The target is a phosphotyrosine protein phosphatase I domain-containing protein from leotiomyceta: MTDSNNISVLFVCLGNICRSTMAEGVFRSLAKSNPRIGEVDSAGTGAYHTLDPPDYRTMATLRKHSITDYDHGARQVRGEDFHNFDYIFAMDHYNLRDLQRLQNKVNNKGPKSKANLMLFGEFGGKKQAEEVGDPYYGADNGFEVVFEQVSRFSRNFLDEVVNKKQ

The starting binder is a nanobody: EVQLQASGGGFVQPGGSLRLSCAASGSLSGVFAIGWFRQAPGKEREFVSAIIISRPGLSYYADSVKGRFTISRDNSKNTVYLQMNSLRAEDTATYYCAPRDRFSSSGEYSYWGQGTQVTVSS

In silico complex, binder last:
Amino acid sequence: MTDSNNISVLFVCLGNICRSTMAEGVFRSLAKSNPRIGEVDSAGTGAYHTLDPPDYRTMATLRKHSITDYDHGARQVRGEDFHNFDYIFAMDHYNLRDLQRLQNKVNNKGPKSKANLMLFGEFGGKKQAEEVGDPYYGADNGFEVVFEQVSRFSRNFLDEVVNKKQ
Amino acid sequence: EVQLQASGGGFVQPGGSLRLSCAASGSLSGVFAIGWFRQAPGKEREFVSAIIISRPGLSYYADSVKGRFTISRDNSKNTVYLQMNSLRAEDTATYYCAPRDRFSSSGEYSYWGQGTQVTVSS
């Protein structure tokens, strides 16, 4: 056994009920038997929905795509997350900005964060990083758009970062 | 309609341990989480810990108890436990367990019951 190769991943959006829970649910499903993936979790930059279950439309979308073993209680990102996770994936640039501010505060208070903080859409397979828009107030098909995006990003991350070293 | 019964409280010295039990009679169908709360005389009820029923091992803790308390579930006995270690005087309170329905209108825990008394004193 060489160095630890278990990669821990945190997905972050605003409320932790729609986008980040969809991403977590999809990623857990794709990585279910992957021995290189450690802790997988999600959180929000705001505290609007603390301990709420995922939005029912997120859960319905996951079930429609045969992901039925996922659940979550909403929580806010904490400073300790920057020491516990190898990757922290923001859904959009507002999330990223808030996380950058928190990471800077963490780095100023003590040991530096180990977390690689970026947009999840860096793994979109395109030249420019994609944002995952908030479907909360939009039409229901917005949840299918989020599902497609986070599925593609998850597969690309697994292929490019986790599984690339045969 | 689940009924929860908290038990396992008692008198313990500082630094000691207790294990509380929250036994469910009836189905946990529709229950999102089971939470532990506590209330000391003259104080408001405060959150201690919660476990998500549909995903074993997914649990949450108040900052004041993190690292000292562990919530767990025994599916075979339909019971949720709160293991309390390194107890301090400020942990003295009546402890309640309560269910949270997935679809409750306010997202609140309901049916607090009688609770179980924990007293930490030398």

The site centers on two target loops, Thr50 to Pro54 and Tyr70 to Arg75, with Glu24, Arg28 and Asp41 alongside. None of these binders has been made or assayed, so every structure and outcome is a computed prediction. Numbering runs sequentially along each chain, not by an antibody scheme, and residues are the binder's unless assigned to the target.

The first candidate, L58R, replaces a CDR2 leucine that rests against target His72. What is the predicted consequence for binding?

Decline, and a steep one. No reliable bound arrangement emerges. Trading a nonpolar contact for a charge may be costly in this sequence context.

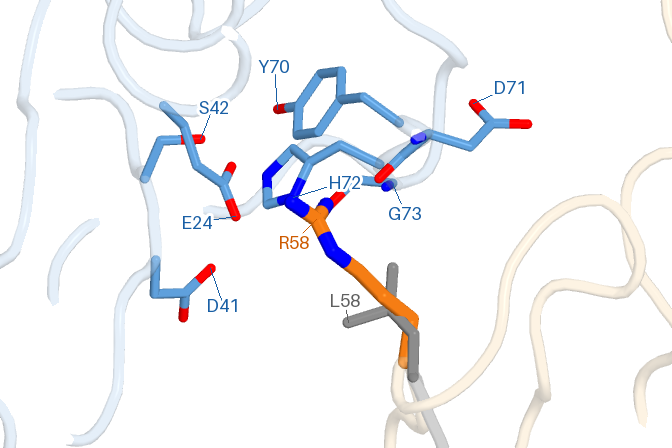
L58R is overlaid on the earlier pose near target Asp41 and His72, with the old side chain gray, the new one orange and target residues blue. The close-ups each come from a single predicted structure, whose polar contacts are dashed; the text follows the consensus of the predictions, so the two can differ.

G57D, L58R and D101G change that same leucine and two residues without stable contacts, Gly57 in CDR2 and Asp101 in CDR3. How is this candidate expected to fare against the starting design?

It fares better, and all three substitutions enter the running best. Arg58 forms salt bridges with target Glu39 and Asp41, Asp57 grazes target Arg28, and Ile52 settles against target Gly73. Gly101 makes no lasting contact. Since L58R alone did badly, one or both companions probably help the arginine reach the acidic patch, perhaps by reshaping a loop.

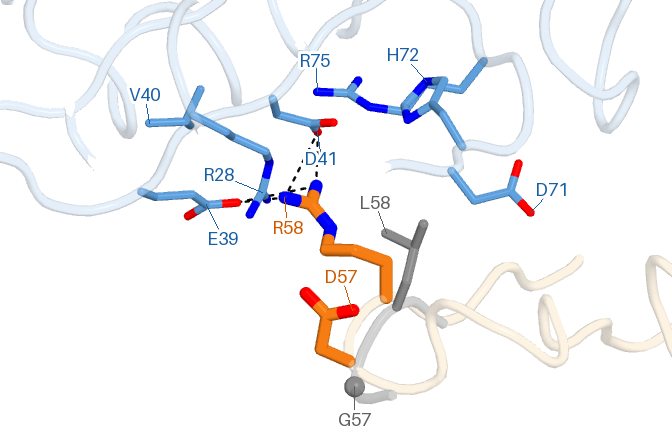
L58R and G57D are shown with target Arg28, Glu39 and Asp41.

F103S replaces a CDR3 phenylalanine that has no consistent partner on the target. Is its modelled effect on affinity enhancing, neutral or detrimental?

Enhancing, and Ser103 is carried forward. The serine has no consistent partner either, so the contacts do not explain the gain.

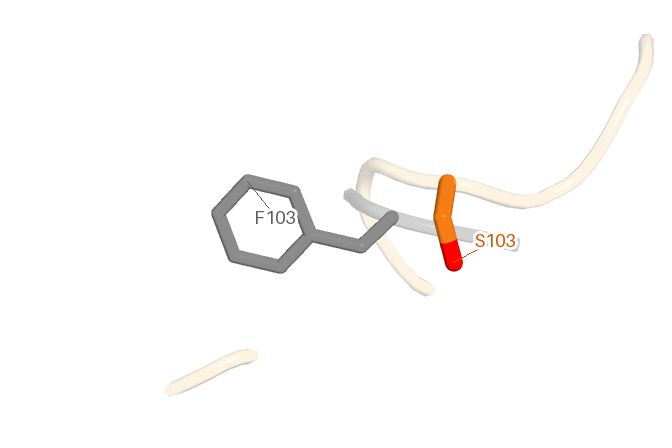
F103S is shown with no target residue close enough to draw.

F32L alters the CDR1 ring lying against target Leu51, Asp52, Pro53 and His72, while R102I replaces a CDR3 arginine paired with target Asp71. What do they do to predicted affinity?

They lower it sharply, and the binder cannot be placed with confidence. Leucine lacks the broad ring face and isoleucine cannot form a salt bridge, so either loss could be responsible.

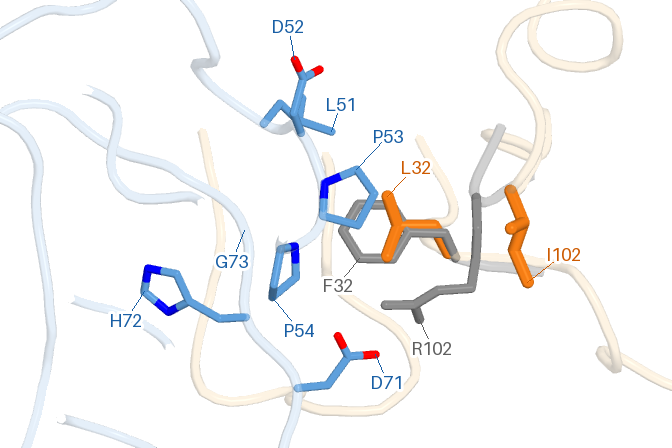
F32L and R102I are overlaid on the earlier pose near target Pro53, Asp71 and His72.

F32Q puts an amide in place of that ring, and Y109F removes the hydroxyl from a CDR3 tyrosine that brushes target Leu51. Which word describes the predicted change in binding?

Decline, by a wide margin. No dependable complex is found. Flexible, polar glutamine may be a poor match for the surface the ring covered, although this pair does not separate the two effects.

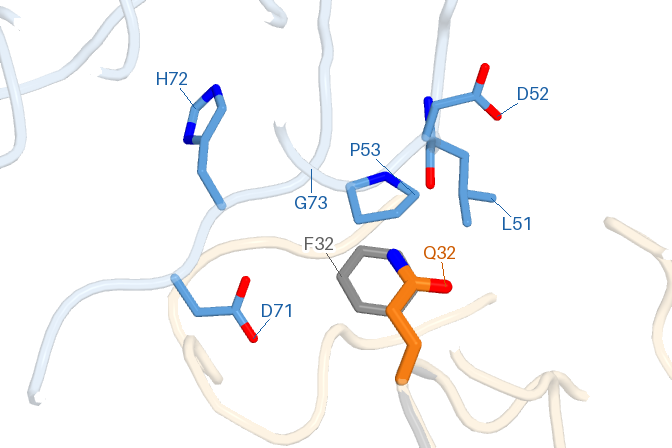
F32Q is overlaid on the earlier pose near target Leu51, Pro53 and His72.

The next candidate combines I52N, R55K and R102W. Ile52 touches target Gly73, and Arg102 pairs with target Asp71. Arg55, in CDR2, bridges to the target's Glu24 and Asp41 and hydrogen-bonds to its His72 and the backbone of its Val40 and Asp71. How is the candidate expected to compare with the running best?

It fares far worse, with no trustworthy pose. Lysine keeps the charge but probably cannot reproduce arginine's spread of hydrogen bonds. Losing the nonpolar Ile52 or the charged Arg102 could also contribute.

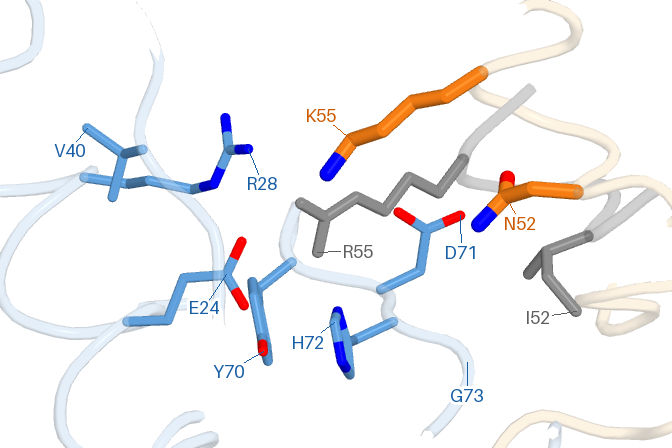
R55K and I52N are shown with target Glu24, Val40, Asp71 and Gly73.

R55Y, R58L and R102Y replace the arginines that, between them, pair with target Glu24, Asp41 and Asp71. How would you classify their computed effect on affinity?

Strongly detrimental. The binding geometry becomes uncertain. None of the replacements carries a positive charge, which suggests that matching these acids matters, without showing which arginine matters most.

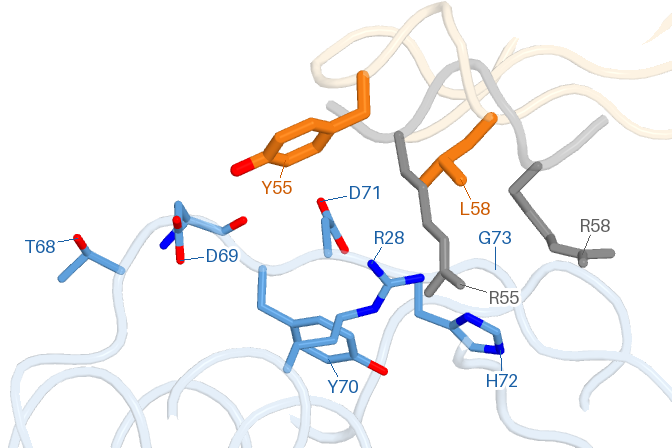
R55Y and R58L are shown with target Arg28, Tyr70, Asp71 and His72.

R100L and Y109L both fall in CDR3. Arg100 forms a salt bridge with target Asp52, lies against target Leu51 and hydrogen-bonds to its backbone, while Tyr109 only skims that leucine. What happens to predicted affinity?

It drops greatly, and no convincing pose remains. Leucines might seem suited to a leucine partner, but their side chains cannot supply Arg100's polar bonds, a plausible source of the loss.

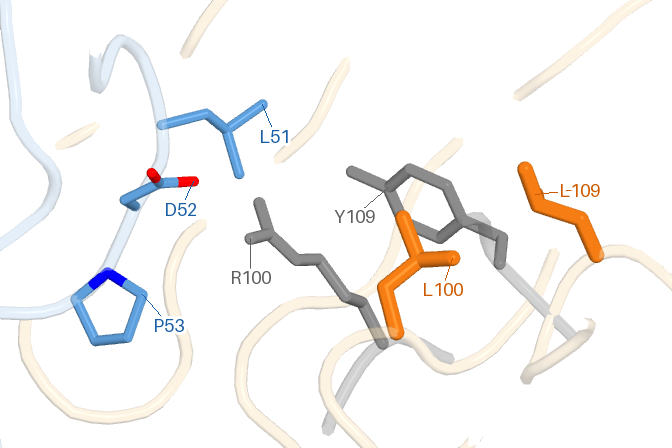
R100L and Y109L are overlaid on the earlier pose near target Leu51 and Asp52.

F32A, R58G and R100K change the ring spanning both target loops and the arginines paired with target Asp41 and Asp52. What follows for modelled binding?

Decline, a severe one, with no well-defined complex. Alanine and glycine give up most or all of a side chain, and lysine only partly mimics arginine, so several attachment points probably weaken together.

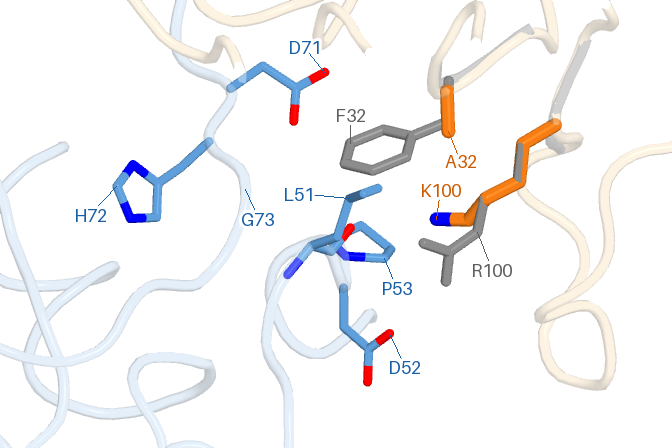
R100K and F32A are overlaid on the earlier pose near target Leu51, Asp52 and Pro53.

F32H alone offers a different ring where phenylalanine meets target Leu51, Asp52, Pro53 and His72. How is it predicted to fare?

It fares much worse. His32 hydrogen-bonds to the backbone of target Leu51 but keeps its packing only against target Pro53, and Arg55 loses its salt bridge to target Asp41. The new bond apparently cannot repay the lost coverage of a larger, nonpolar ring.

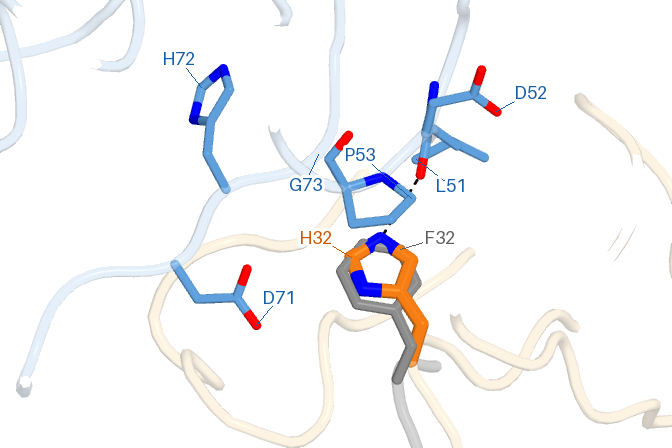
F32H is shown with target Leu51, Asp52, Pro53 and His72.

F32V exchanges the same phenylalanine for a branched, nonpolar residue. Is the expected effect on affinity enhancing, neutral or detrimental?

Highly detrimental, leaving no reliable placement on the target. Hydrophobicity alone seems insufficient here, and valine is probably too short to reach both target loops.

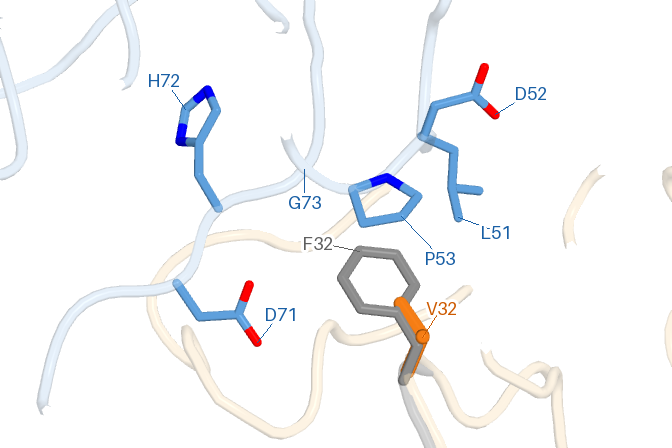
F32V is overlaid on the earlier pose near target Leu51, Pro53 and His72.

F32L, R102Y and S106P alter that ring, the arginine paired with target Asp71, and a CDR3 serine lightly touching target Thr50 and Asp52. What do they do to computed affinity?

They lower it substantially, and the pose is unresolved. Lost ring packing and a lost salt bridge are both plausible causes, and proline may also constrain CDR3.

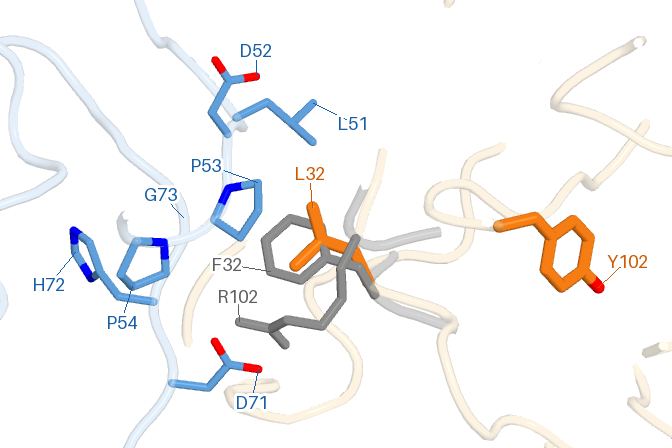
F32L and R102Y are overlaid on the earlier pose near target Pro53, Asp71 and His72.

S106T adds a methyl group to that serine at the edge of target Thr50 and Asp52. What, is the predicted binding consequence?

None to speak of, so the running best stays. Thr106 has no persistent contact, suggesting that the serine's light touch contributes little.

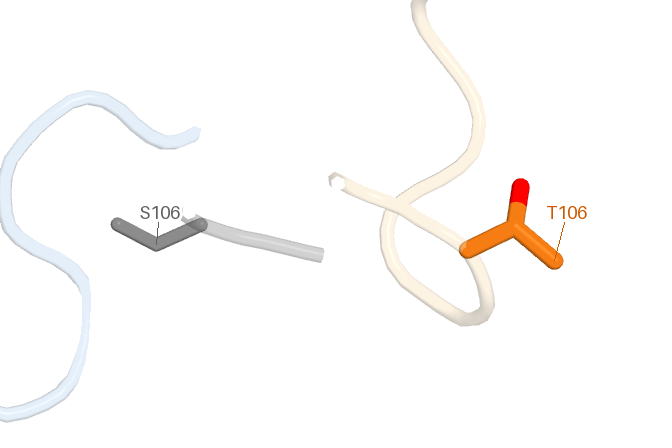
S106T is shown with the old binder laid onto the new pose and no target residue close enough to draw.

A33T enlarges a CDR1 alanine that just reaches target Leu51. How should it compare with the running best in the prediction?

It fares worse. Thr33 makes no stable contact, Phe32 loses target His72, Ile52 shifts from target Gly73 to His72, and Arg55 parts from target Asp41. A bulkier neighbor for Phe32 may disturb how the whole binder sits.

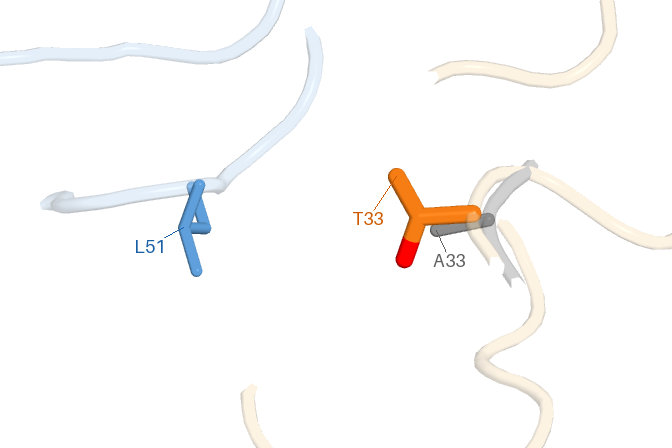
A33T is shown with target Leu51.

R55F and R58E replace two arginines that share target Asp41, with Arg55 also bridging to target Glu24 and Arg58 lying against target Gly73 and Arg75. How would you class their modelled effect on affinity?

Severely detrimental, with no credible bound structure. Glutamate might complement target Arg75, but the pair removes both positive partners of target Asp41 and probably puts a repelling charge beside it.

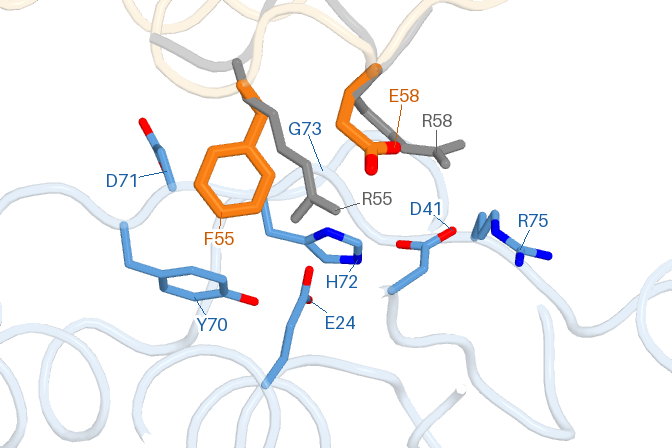
R55F and R58E are overlaid on the earlier pose near target Glu24, Asp41 and Arg75.

S106R and Y109F change two marginal contacts, the serine's with target Thr50 and Asp52 and the tyrosine's with target Leu51. What do they do to predicted affinity?

They raise it, and both join the running best. Phe109 now packs against target Leu51, while Arg106 finds no steady partner. A less polar ring plausibly suits the leucine, though an indirect contribution from Arg106 cannot be excluded. The result also points to F32Q as the likelier problem in the earlier pairing with Y109F.

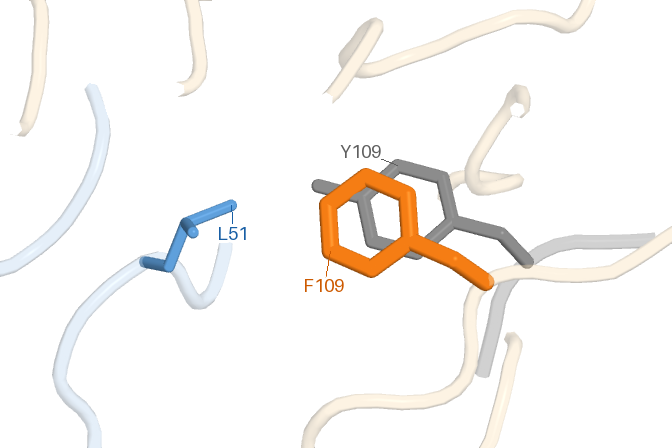
Y109F is shown with target Leu51.

I52L moves the branch point of the CDR2 side chain resting on target Gly73. Which verdict gives the expected consequence for binding?

Decline. Leu52 contacts target His72 instead, and Phe32 trades target Leu51 for Asp71. Arg55 loses its salt bridge to target Asp41 and its hydrogen bond to target His72, while Arg58 gains a bridge to target Glu24 but approaches the positive target Arg28. Shape seems to matter even at constant size.

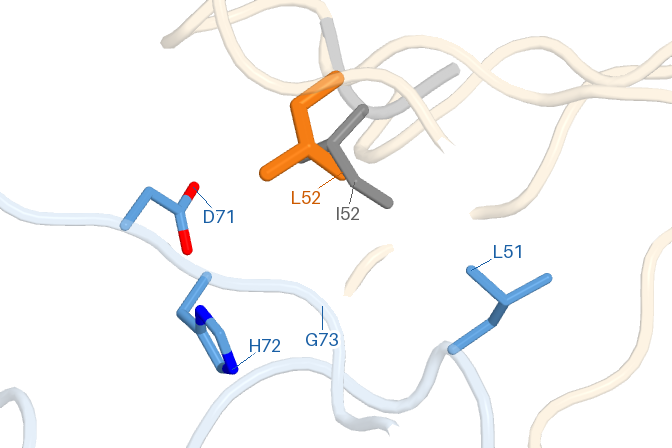
I52L is shown with target Leu51, Asp71, His72 and Gly73.

R55F and R106Y put aromatic rings in place of two arginines, the first bonded to target Glu24, Asp41, Asp71 and His72, the second without a regular partner. How is this candidate predicted to fare?

It fares worse. Phe55 lies against target Arg28, Tyr70 and Asp71, and Tyr106 stays unengaged. Ile52 and Arg58 leave target Gly73, gaining target Asp71 and Glu24 respectively, and Phe32 loses target Leu51. The new packing probably cannot replace Arg55's polar network.

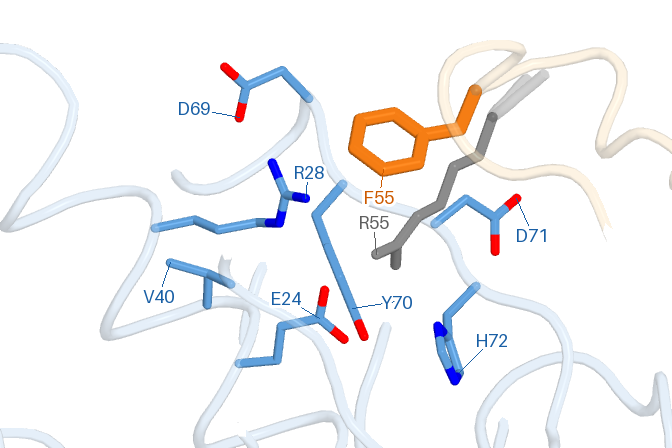
R55F is shown with target Glu24, Arg28, Tyr70 and Asp71.

The best design overall carries G57D, L58R, D101G, F103S, S106R and Y109F. It has a confidently modelled interface and is predicted to bind far better than the start: EVQLQASGGGFVQPGGSLRLSCAASGSLSGVFAIGWFRQAPGKEREFVSAIIISRPDRSYYADSVKGRFTISRDNSKNTVYLQMNSLRAEDTATYYCAPRGRSSSRGEFSYWGQGTQVTVSS

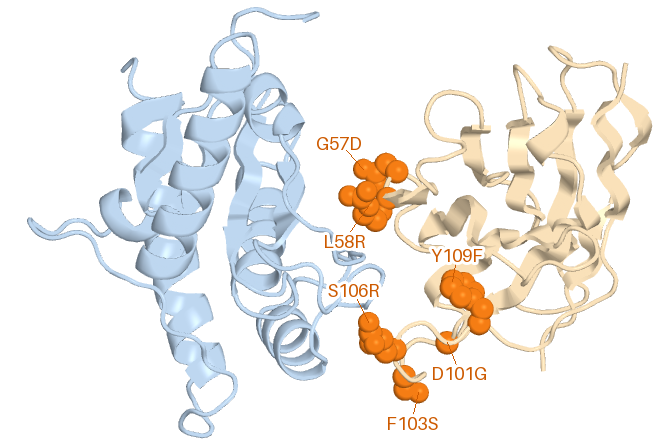
The final complex is shown with the target pale blue, the binder pale orange and side chains that differ from the start as orange spheres.

The predictions favor a binder that combines aromatic packing with arginines facing the target's acids. Phe32 spans the two target loops and does much better than histidine or valine. Phe109 joins it around target Leu51, as do the framework residues Phe47 and Tyr60. Tyr60 also hydrogen-bonds to the backbone of target Gly73 and Ala74, and Ser54 to target Asp71, although positions 47, 54 and 60 were never varied.

The favored salt bridges link Arg55 to target Glu24 and Asp41, Arg58 to target Asp41, Arg100 to target Asp52, and Arg102 to target Asp71. These arginines were only removed alongside other substitutions, so their individual worth is uncertain, and Arg58 is favored with Asp57 and Gly101 but not alone. The models also prefer isoleucine at 52, a small alanine at 33 and serine over phenylalanine at 103, while position 106 appears more tolerant. They argue against shrinking Phe32 or making it polar, crowding its neighbor, and exchanging the salt-bridging arginines for neutral or acidic side chains.